Biochemist: This site on a Tyr recombinase domain-containing protein from Bacillota mixes greasy side chains with charged groups and exposed backbone. How does a binder cover the first without leaving the others short of polar partners?

The target is: MQQIVLPIKDSNVLKEVQDTLLHNFKAGRRNYTVFQVGKATLLRVSDVMKLRWADVFNENGTVRQNAFIHDQKTGKANLLYLKPVQADLLAYQAWLQDNHLVSDWLFPSIQHSDRHITEKQFYKIMSKVGDLLGINYPRVLQSS

The starting 74-residue minibinder is: MTEEQEEILRKFKEIVEELFEERLAQMAEVLRAEGFSEKETEERIEDARERVEEILINLLKAAIVPNFSPSMLQ

Modelled complex:
Amino acid sequence: MQQIVLPIKDSNVLKEVQDTLLHNFKAGRRNYTVFQVGKATLLRVSDVMKLRWADVFNENGTVRQNAFIHDQKTGKANLLYLKPVQADLLAYQAWLQDNHLVSDWLFPSIQHSDRHITEKQFYKIMSKVGDLLGINYPRVLQSS
Amino acid sequence: MTEEQEEILRKFKEIVEELFEERLAQMAEVLRAEGFSEKETEERIEDARERVEEILINLLKAAIVPNFSPSMLQ
Repeated sequence: MQQIVLPIKDSNVLKEVQDTLLHNFKAGRRNYTVFQVGKATLLRVSDVMKLRWADVFNENGTVRQNAFIHDQKTGKANLLYLKPVQADLLAYQAWLQDNHLVSDWLFPSIQHSDRHITEKQFYKIMSKVGDLLGINYPRVLQSS
Repeated sequence: MTEEQEEILRKFKEIVEELFEERLAQMAEVLRAEGFSEKETEERIEDARERVEEILINLLKAAIVPNFSPSMLQ
């Protein structure tokens, strides 16, 4: 008997994606934090990738309040709204310390810590999340 | 997409839209407290609203549609 996997219920689909990002990757804490920061700040994924450690944390390790970054194309100040993710950012800071990741980037590549992770890399991570949750249905491929 | 994938995406868009209504209101209050005019605030909130649909939805499409790639990432 195969369990019919109903689509993840409305209230749970976002939670399942977030839990999978956190628990199913070697850099799970980073992947999860990327998603949480994007959700909280509503920045473009490419702008989240380019955040620096100092954009988010004060020198004493606390999370900055009501910070702003500038949009390179328009020069406008964009609100960096970090209040909803303060706990996540502190847990991430501890994770970076535990893994000895030293970088100017908030979200460094593990293999090349002088670089940030890329949009393309994160979209591949999201595709893997779908595979793991069983919501990426292969039957779409059989007609193409 | 399959009918099941379309239904998941539709329900997820409804969840995302509902969840972010409160967030956009919170951001608007911060912008006003920081001294932005009503016009400047509304422009930034509308830009953020467009980003929610375009970007967060695309990230979730990557999870449910095989080989999904938004045009900006090709």

Structural biologist: It begins by laying two helices across the site. Every structure and binding outcome here comes from computation rather than experiment.

Biochemist: What does the first round, F12→V/L73→Y, do to the binder?

Structural biologist: F12, in helix 1, rests on target L14, and loop residue L73 on target E119 and Y123. Predicted binding is about the same, so the starting design remains the baseline. V12 meets target V13 instead, while Y73 keeps only E119. The contacts seem to be rearranged without net benefit.

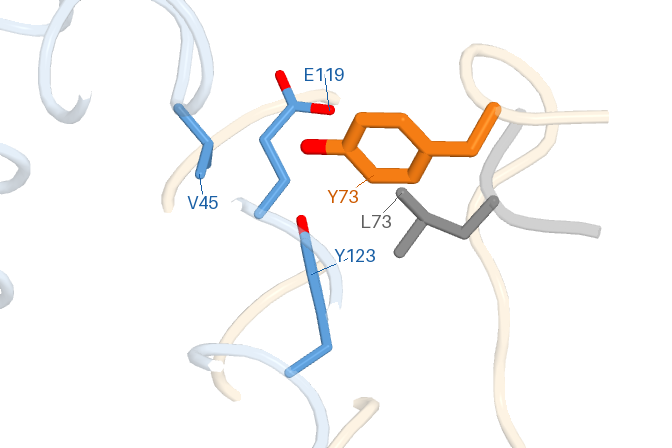
L73→Y near target V45, E119 and Y123, with the old side chain gray, the new one orange and target residues blue. Here and below, any dashes link polar atoms that lie close in one sampled model; some don't hold up in repeat predictions, and the text doesn't count them.

Biochemist: And A63→V, in helix 2?

Structural biologist: A63 only grazes the target around M126 and I135. The swap is predicted to improve binding and becomes the baseline. Valine settles against target I135, as does binder I8. Its two extra methyl groups probably fill hydrophobic space that alanine leaves open.

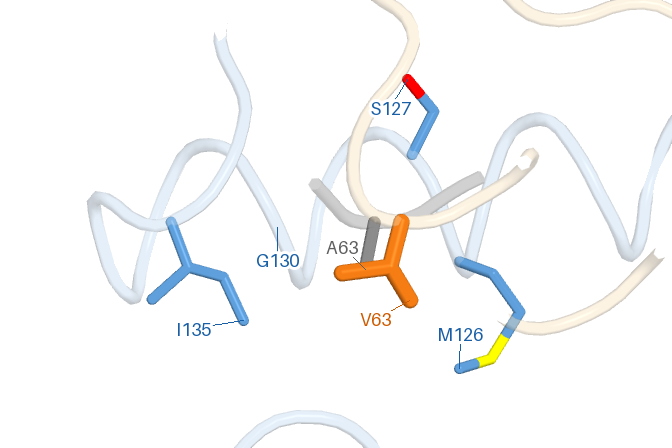
A63→V beside target M126, S127, G130 and I135.

Biochemist: What about R51→E/I55→M, in the same helix?

Structural biologist: R51 hydrogen-bonds to the backbone of target L42, despite lying against the target's positively charged R44. I55 touches both residues. The pair is expected to reduce affinity sharply and is dropped. E51 forms a salt bridge with target R44 and M55 reaches target V45, but the backbone bond disappears, along with binder E54's bridge to that arginine. Glutamate cannot donate to a backbone carbonyl, which may matter more than matching charges, though methionine could share the blame.

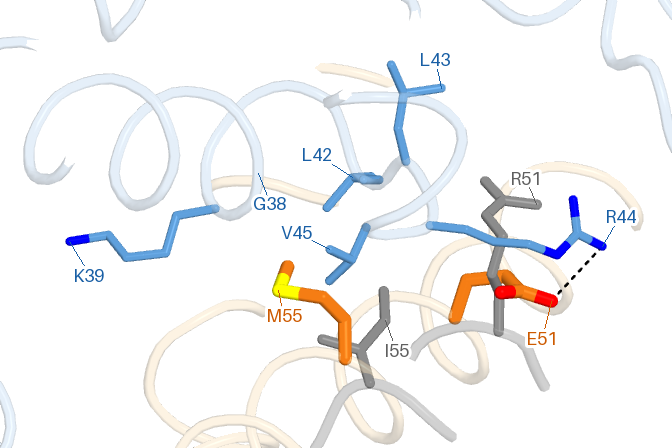
R51→E/I55→M with target L42, R44 and V45.

Biochemist: How does M1→Y/N58→V fare?

Structural biologist: The binder's N-terminal M1 touches target Y137, and N58 in helix 2 touches target Y123. The predicted effect is negative, so the baseline stands. Y1 finds no lasting partner, and V58 adds target V45. The binder shifts, losing contacts made by F20, I55 and L59, but this round cannot separate the two swaps.

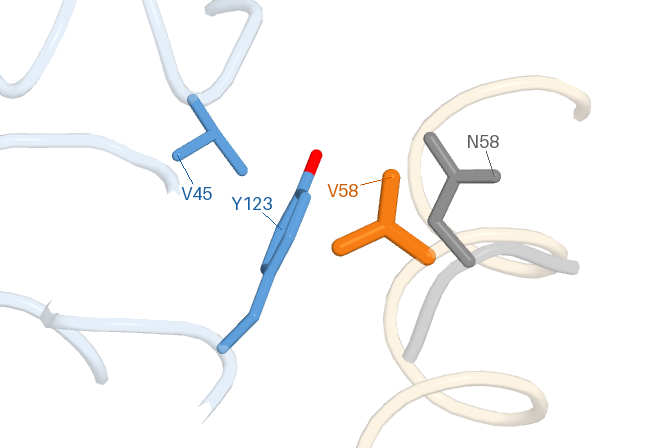
N58→V with target V45 and Y123.

Biochemist: What happens with R51→Q/I64→Y?

Structural biologist: R51 has its bond to target L42, while I64, at the end of helix 2, bonds backbone to backbone with target Y137. This variant is far less likely to bind, by the model, and is set aside. No reliable arrangement of the complex emerges, so there are no new contacts to read. Both large setbacks remove R51, which suggests it matters, although neither changes it alone.

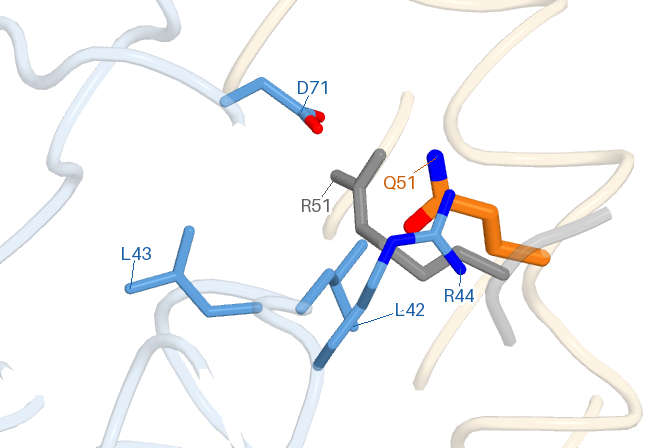
R51→Q with target L42, L43, R44 and D71.

Biochemist: And I8→V/M27→W, in helix 1?

Structural biologist: Binder I8 nestles among target I8, V13 and I135, and M27 among target L42, L79 and Y81. Together the swaps are predicted to diminish binding, and neither is kept. V8 hardly reaches the target. W27 exchanges methionine's contacts for target N78 and a hydrogen bond to the L79 backbone. Poorer hydrophobic packing at either position could be responsible.

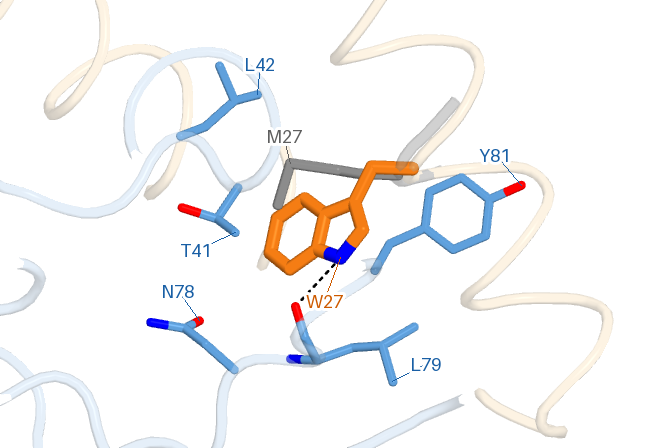
M27→W among target L42, N78, L79 and Y81.

Biochemist: What does N58→V do by itself?

Structural biologist: Replacing this asparagine, which leans on target Y123, is predicted to impair binding, so N58 stays. Valine touches target V45, F122 and Y123, yet binder F20, I55 and L59 again lose target K39, R44 and M126, respectively. A branched, nonpolar residue here may gain local contact at the expense of the wider fit.

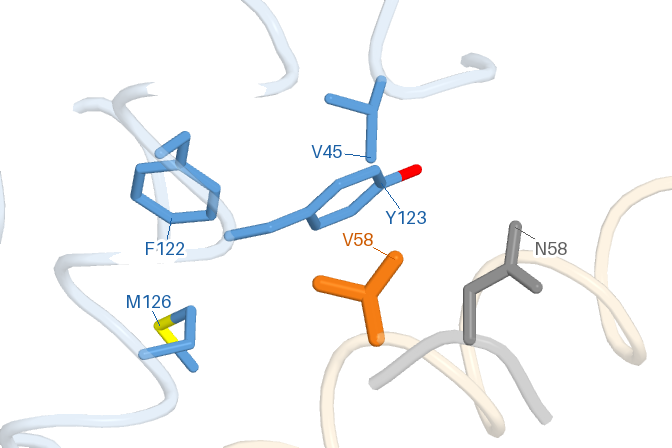
N58→V amid target V45, F122, Y123 and M126.

Biochemist: What about I15→Q?

Structural biologist: I15, in helix 1, lies against target L14. The swap is expected to enhance affinity and joins the baseline. Glutamine keeps that contact, adds target N12, and hydrogen-bonds to the backbone of target S11, V13 and L14. Its amide likely satisfies exposed peptide groups, which a hydrocarbon side chain cannot do.

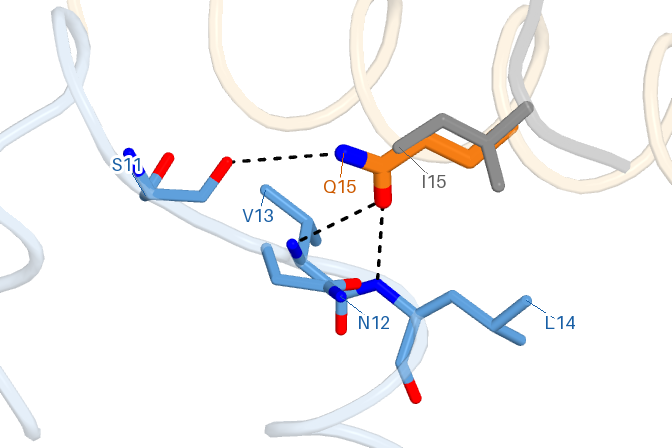
I15→Q alongside target S11, N12, V13 and L14.

Biochemist: And the same exchange in helix 2, I55→Q?

Structural biologist: I55 sits against target L42 and R44. Predicted binding hardly moves, and isoleucine is retained. Q55 still touches target R44 and bonds to the backbone of V45, but leaves L42. The new bond may simply offset the lost packing.

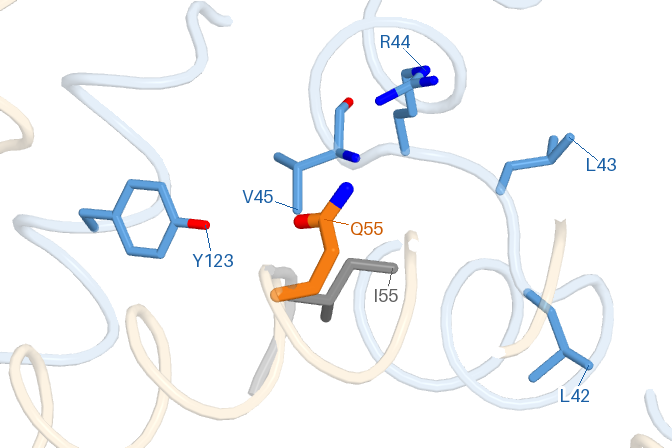
I55→Q near target L42, R44 and V45.

Biochemist: How about the loop swaps M1→S/V65→A?

Structural biologist: M1 contacts target Y137, while V65 merely brushes target S127 and Y137. The predicted effect is neutral, leaving the baseline as it is. Neither new residue holds a steady contact, so the original side chains probably contribute little.

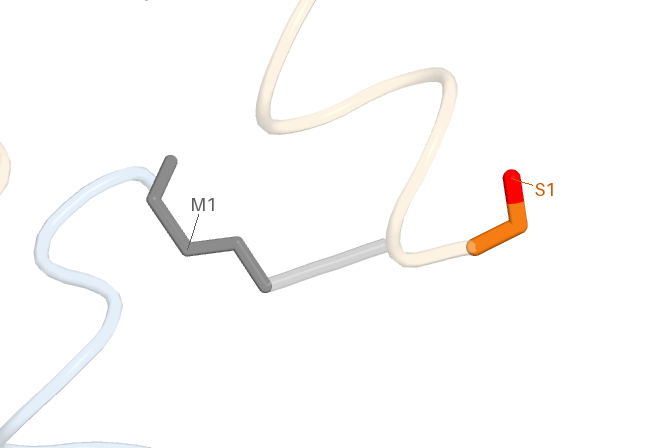
M1→S, with the old binder laid onto the new pose and no target residue close enough to draw.

Biochemist: What does E7→I do?

Structural biologist: E7, in helix 1, touches target I8. Expected affinity stays much the same, so the swap is not kept. Isoleucine touches the same residue, suggesting that glutamate's carbon stem already serves for this contact.

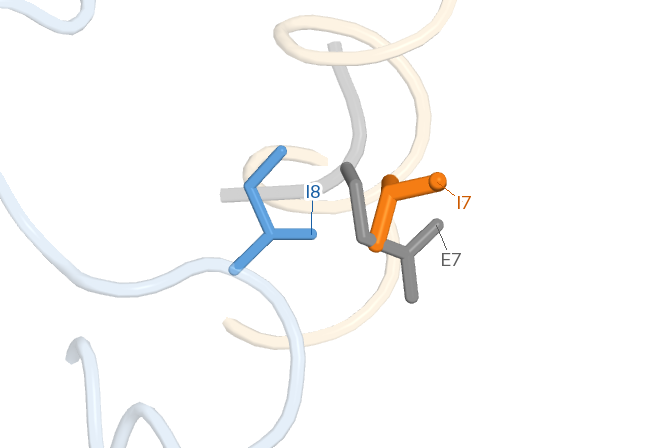
E7→I beside target I8.

Biochemist: And V16→L/I64→G?

Structural biologist: V16, in helix 1, scarcely reaches target L14. I64 rests on target Y137 as well as bonding to its backbone. The pair is predicted to boost binding, and both swaps carry forward. L16 still only skims L14, G64 keeps the backbone bond, and binder R51 gains a hydrogen bond to target N78. Leucine favors helices and glycine often suits their ends, so either might help the binder settle.

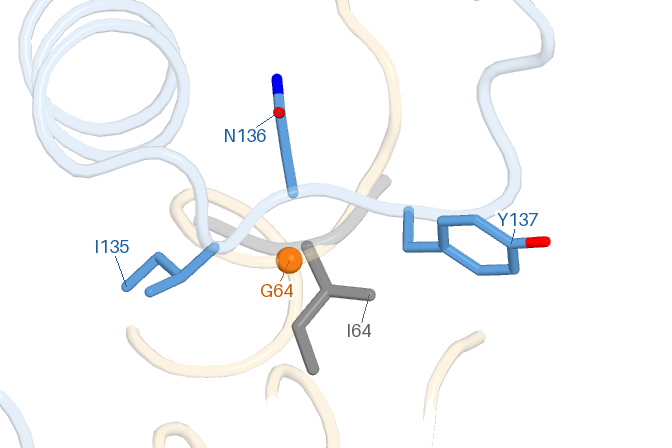
I64→G with target I135, N136 and Y137.

Biochemist: What about R44→I, on the binder's own helix 2?

Structural biologist: That arginine now makes only glancing contact with target A77. The variant is about as likely to bind, by the model, and the baseline holds. Isoleucine is similarly detached, as might be expected at the interface's rim.

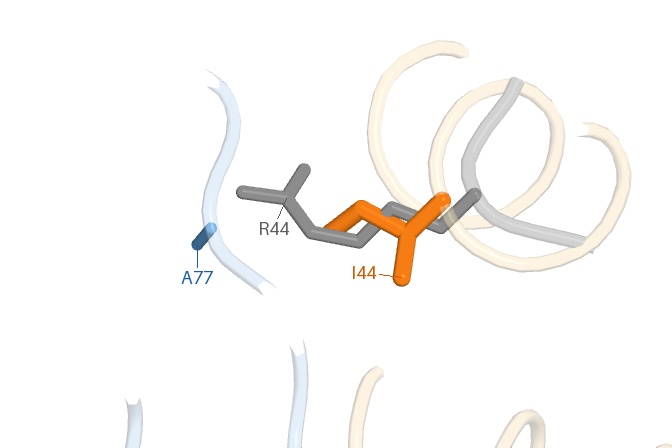
Binder R44→I near target A77.

Biochemist: How does F12→D/Q15→A turn out?

Structural biologist: F12 covers target V13, L14 and V17, while Q15 touches target N12 and bonds to the V13 and L14 backbone. These swaps are predicted to impair binding and are discarded. D12 keeps only V13, A15 has no stable contact, and the binder shifts. Placing a charge on a greasy patch and removing the amide are both plausible costs.

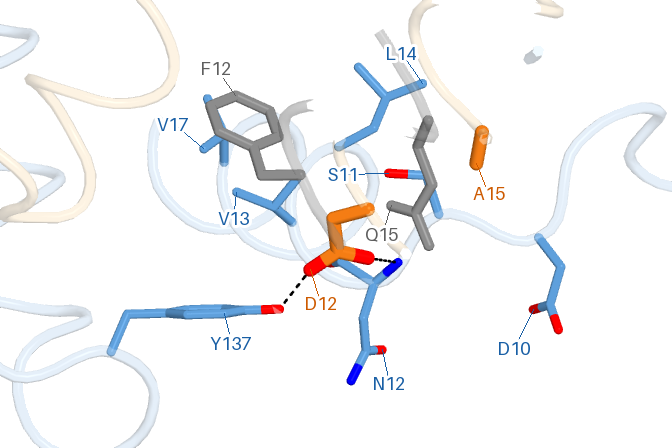
F12→D/Q15→A with target N12, V13, L14 and V17.

Biochemist: And L59→G?

Structural biologist: L59 reaches from helix 2 to target F35 and M126. The swap is expected to reduce affinity, so leucine remains. Glycine holds neither contact, probably leaving a hydrophobic gap, and may also loosen the helix.

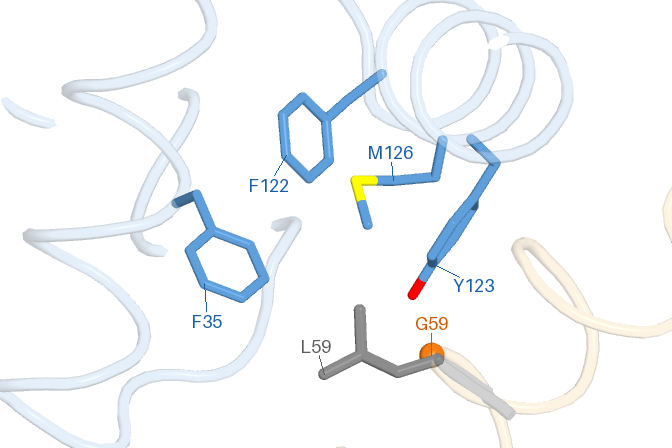
L59→G among target F35, F122, Y123 and M126.

Biochemist: What comes of P66→S?

Structural biologist: P66, in the loop after helix 2, lies on target Y137. Binding is predicted to be essentially unchanged, and proline stays. Serine just grazes target N136, so the ring's contact appears dispensable.

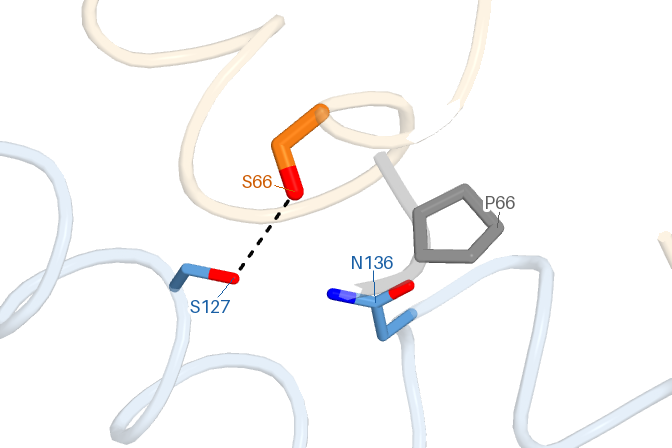
P66→S near target S127 and N136, with the old binder laid onto the new pose.

Biochemist: And V52→G/V65→G?

Structural biologist: V52, in helix 2, contacts target L42, while loop residue V65 lightly brushes target S127 and N136. The predicted effect is positive, making this the baseline. Both glycines have only faint contacts, and binder R23 and M27 lose target L42. Meanwhile binder L9 gains target I135, and K11 gains target V13 and a bond to the K9 backbone. A subtle resettling may favor helix 1, but the local contacts don't explain the gain, and neither swap can take sole credit.

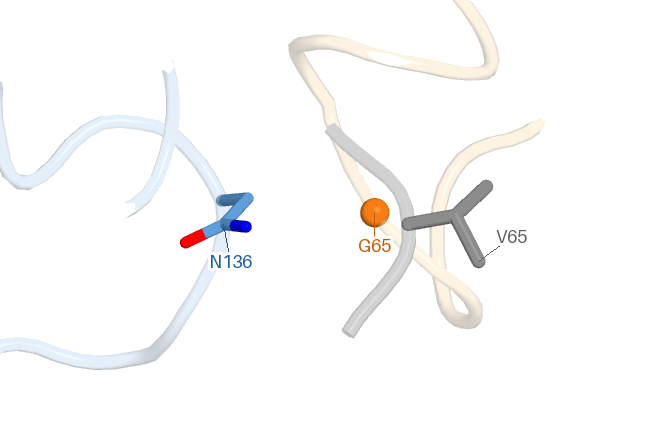
V65→G beside target N136.

Biochemist: Which design ranks highest overall?

Structural biologist: The one carrying I15→Q/V16→L/V52→G/A63→V/I64→G/V65→G. It is far more likely to bind than the start, by the model, and its interface is predicted with confidence.

Its sequence is: MTEEQEEILRKFKEQLEELFEERLAQMAEVLRAEGFSEKETEERIEDARERGEEILINLLKAVGGPNFSPSMLQ

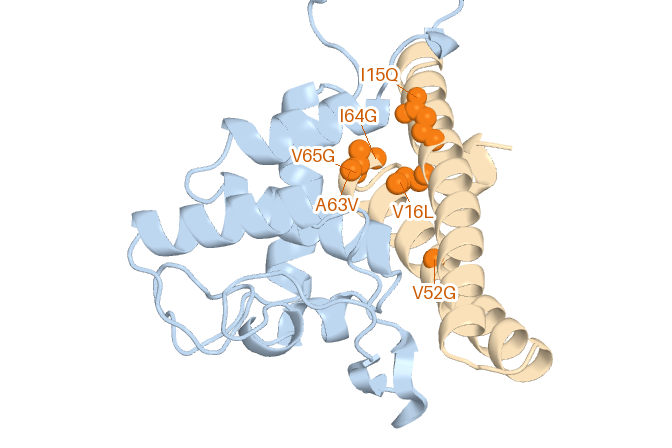
The whole final complex, with the target pale blue, the binder pale orange and side chains that differ from the start as orange spheres.

Biochemist: So what does this target want from a binder?

Structural biologist: The predictions favor fitted hydrophobic side chains alongside polar ones that reach the target's backbone. Single swaps give the clearest support: glutamine at binder position 15 for the backbone around target V13 and L14, valine at 63 for target I135, leucine at 59 for target F35 and M126, and asparagine over valine at 58.

Paired swaps suggest keeping binder R51 for the target's L42 backbone, I8 and F12 for the patch around target V13, and M27 for target L79 and Y81, although valine at 12 is tolerated in one pairing. Glycines at 52, 64 and 65 and leucine at 16 are favored in combination, with their separate contributions unknown.

The predictions argue against stripping the side chain from 59 and, less certainly, against replacing R51, putting a charge at 12 or placing tryptophan at 27. They also warn against counting on a new salt bridge or greasy contact when it displaces interactions already in place.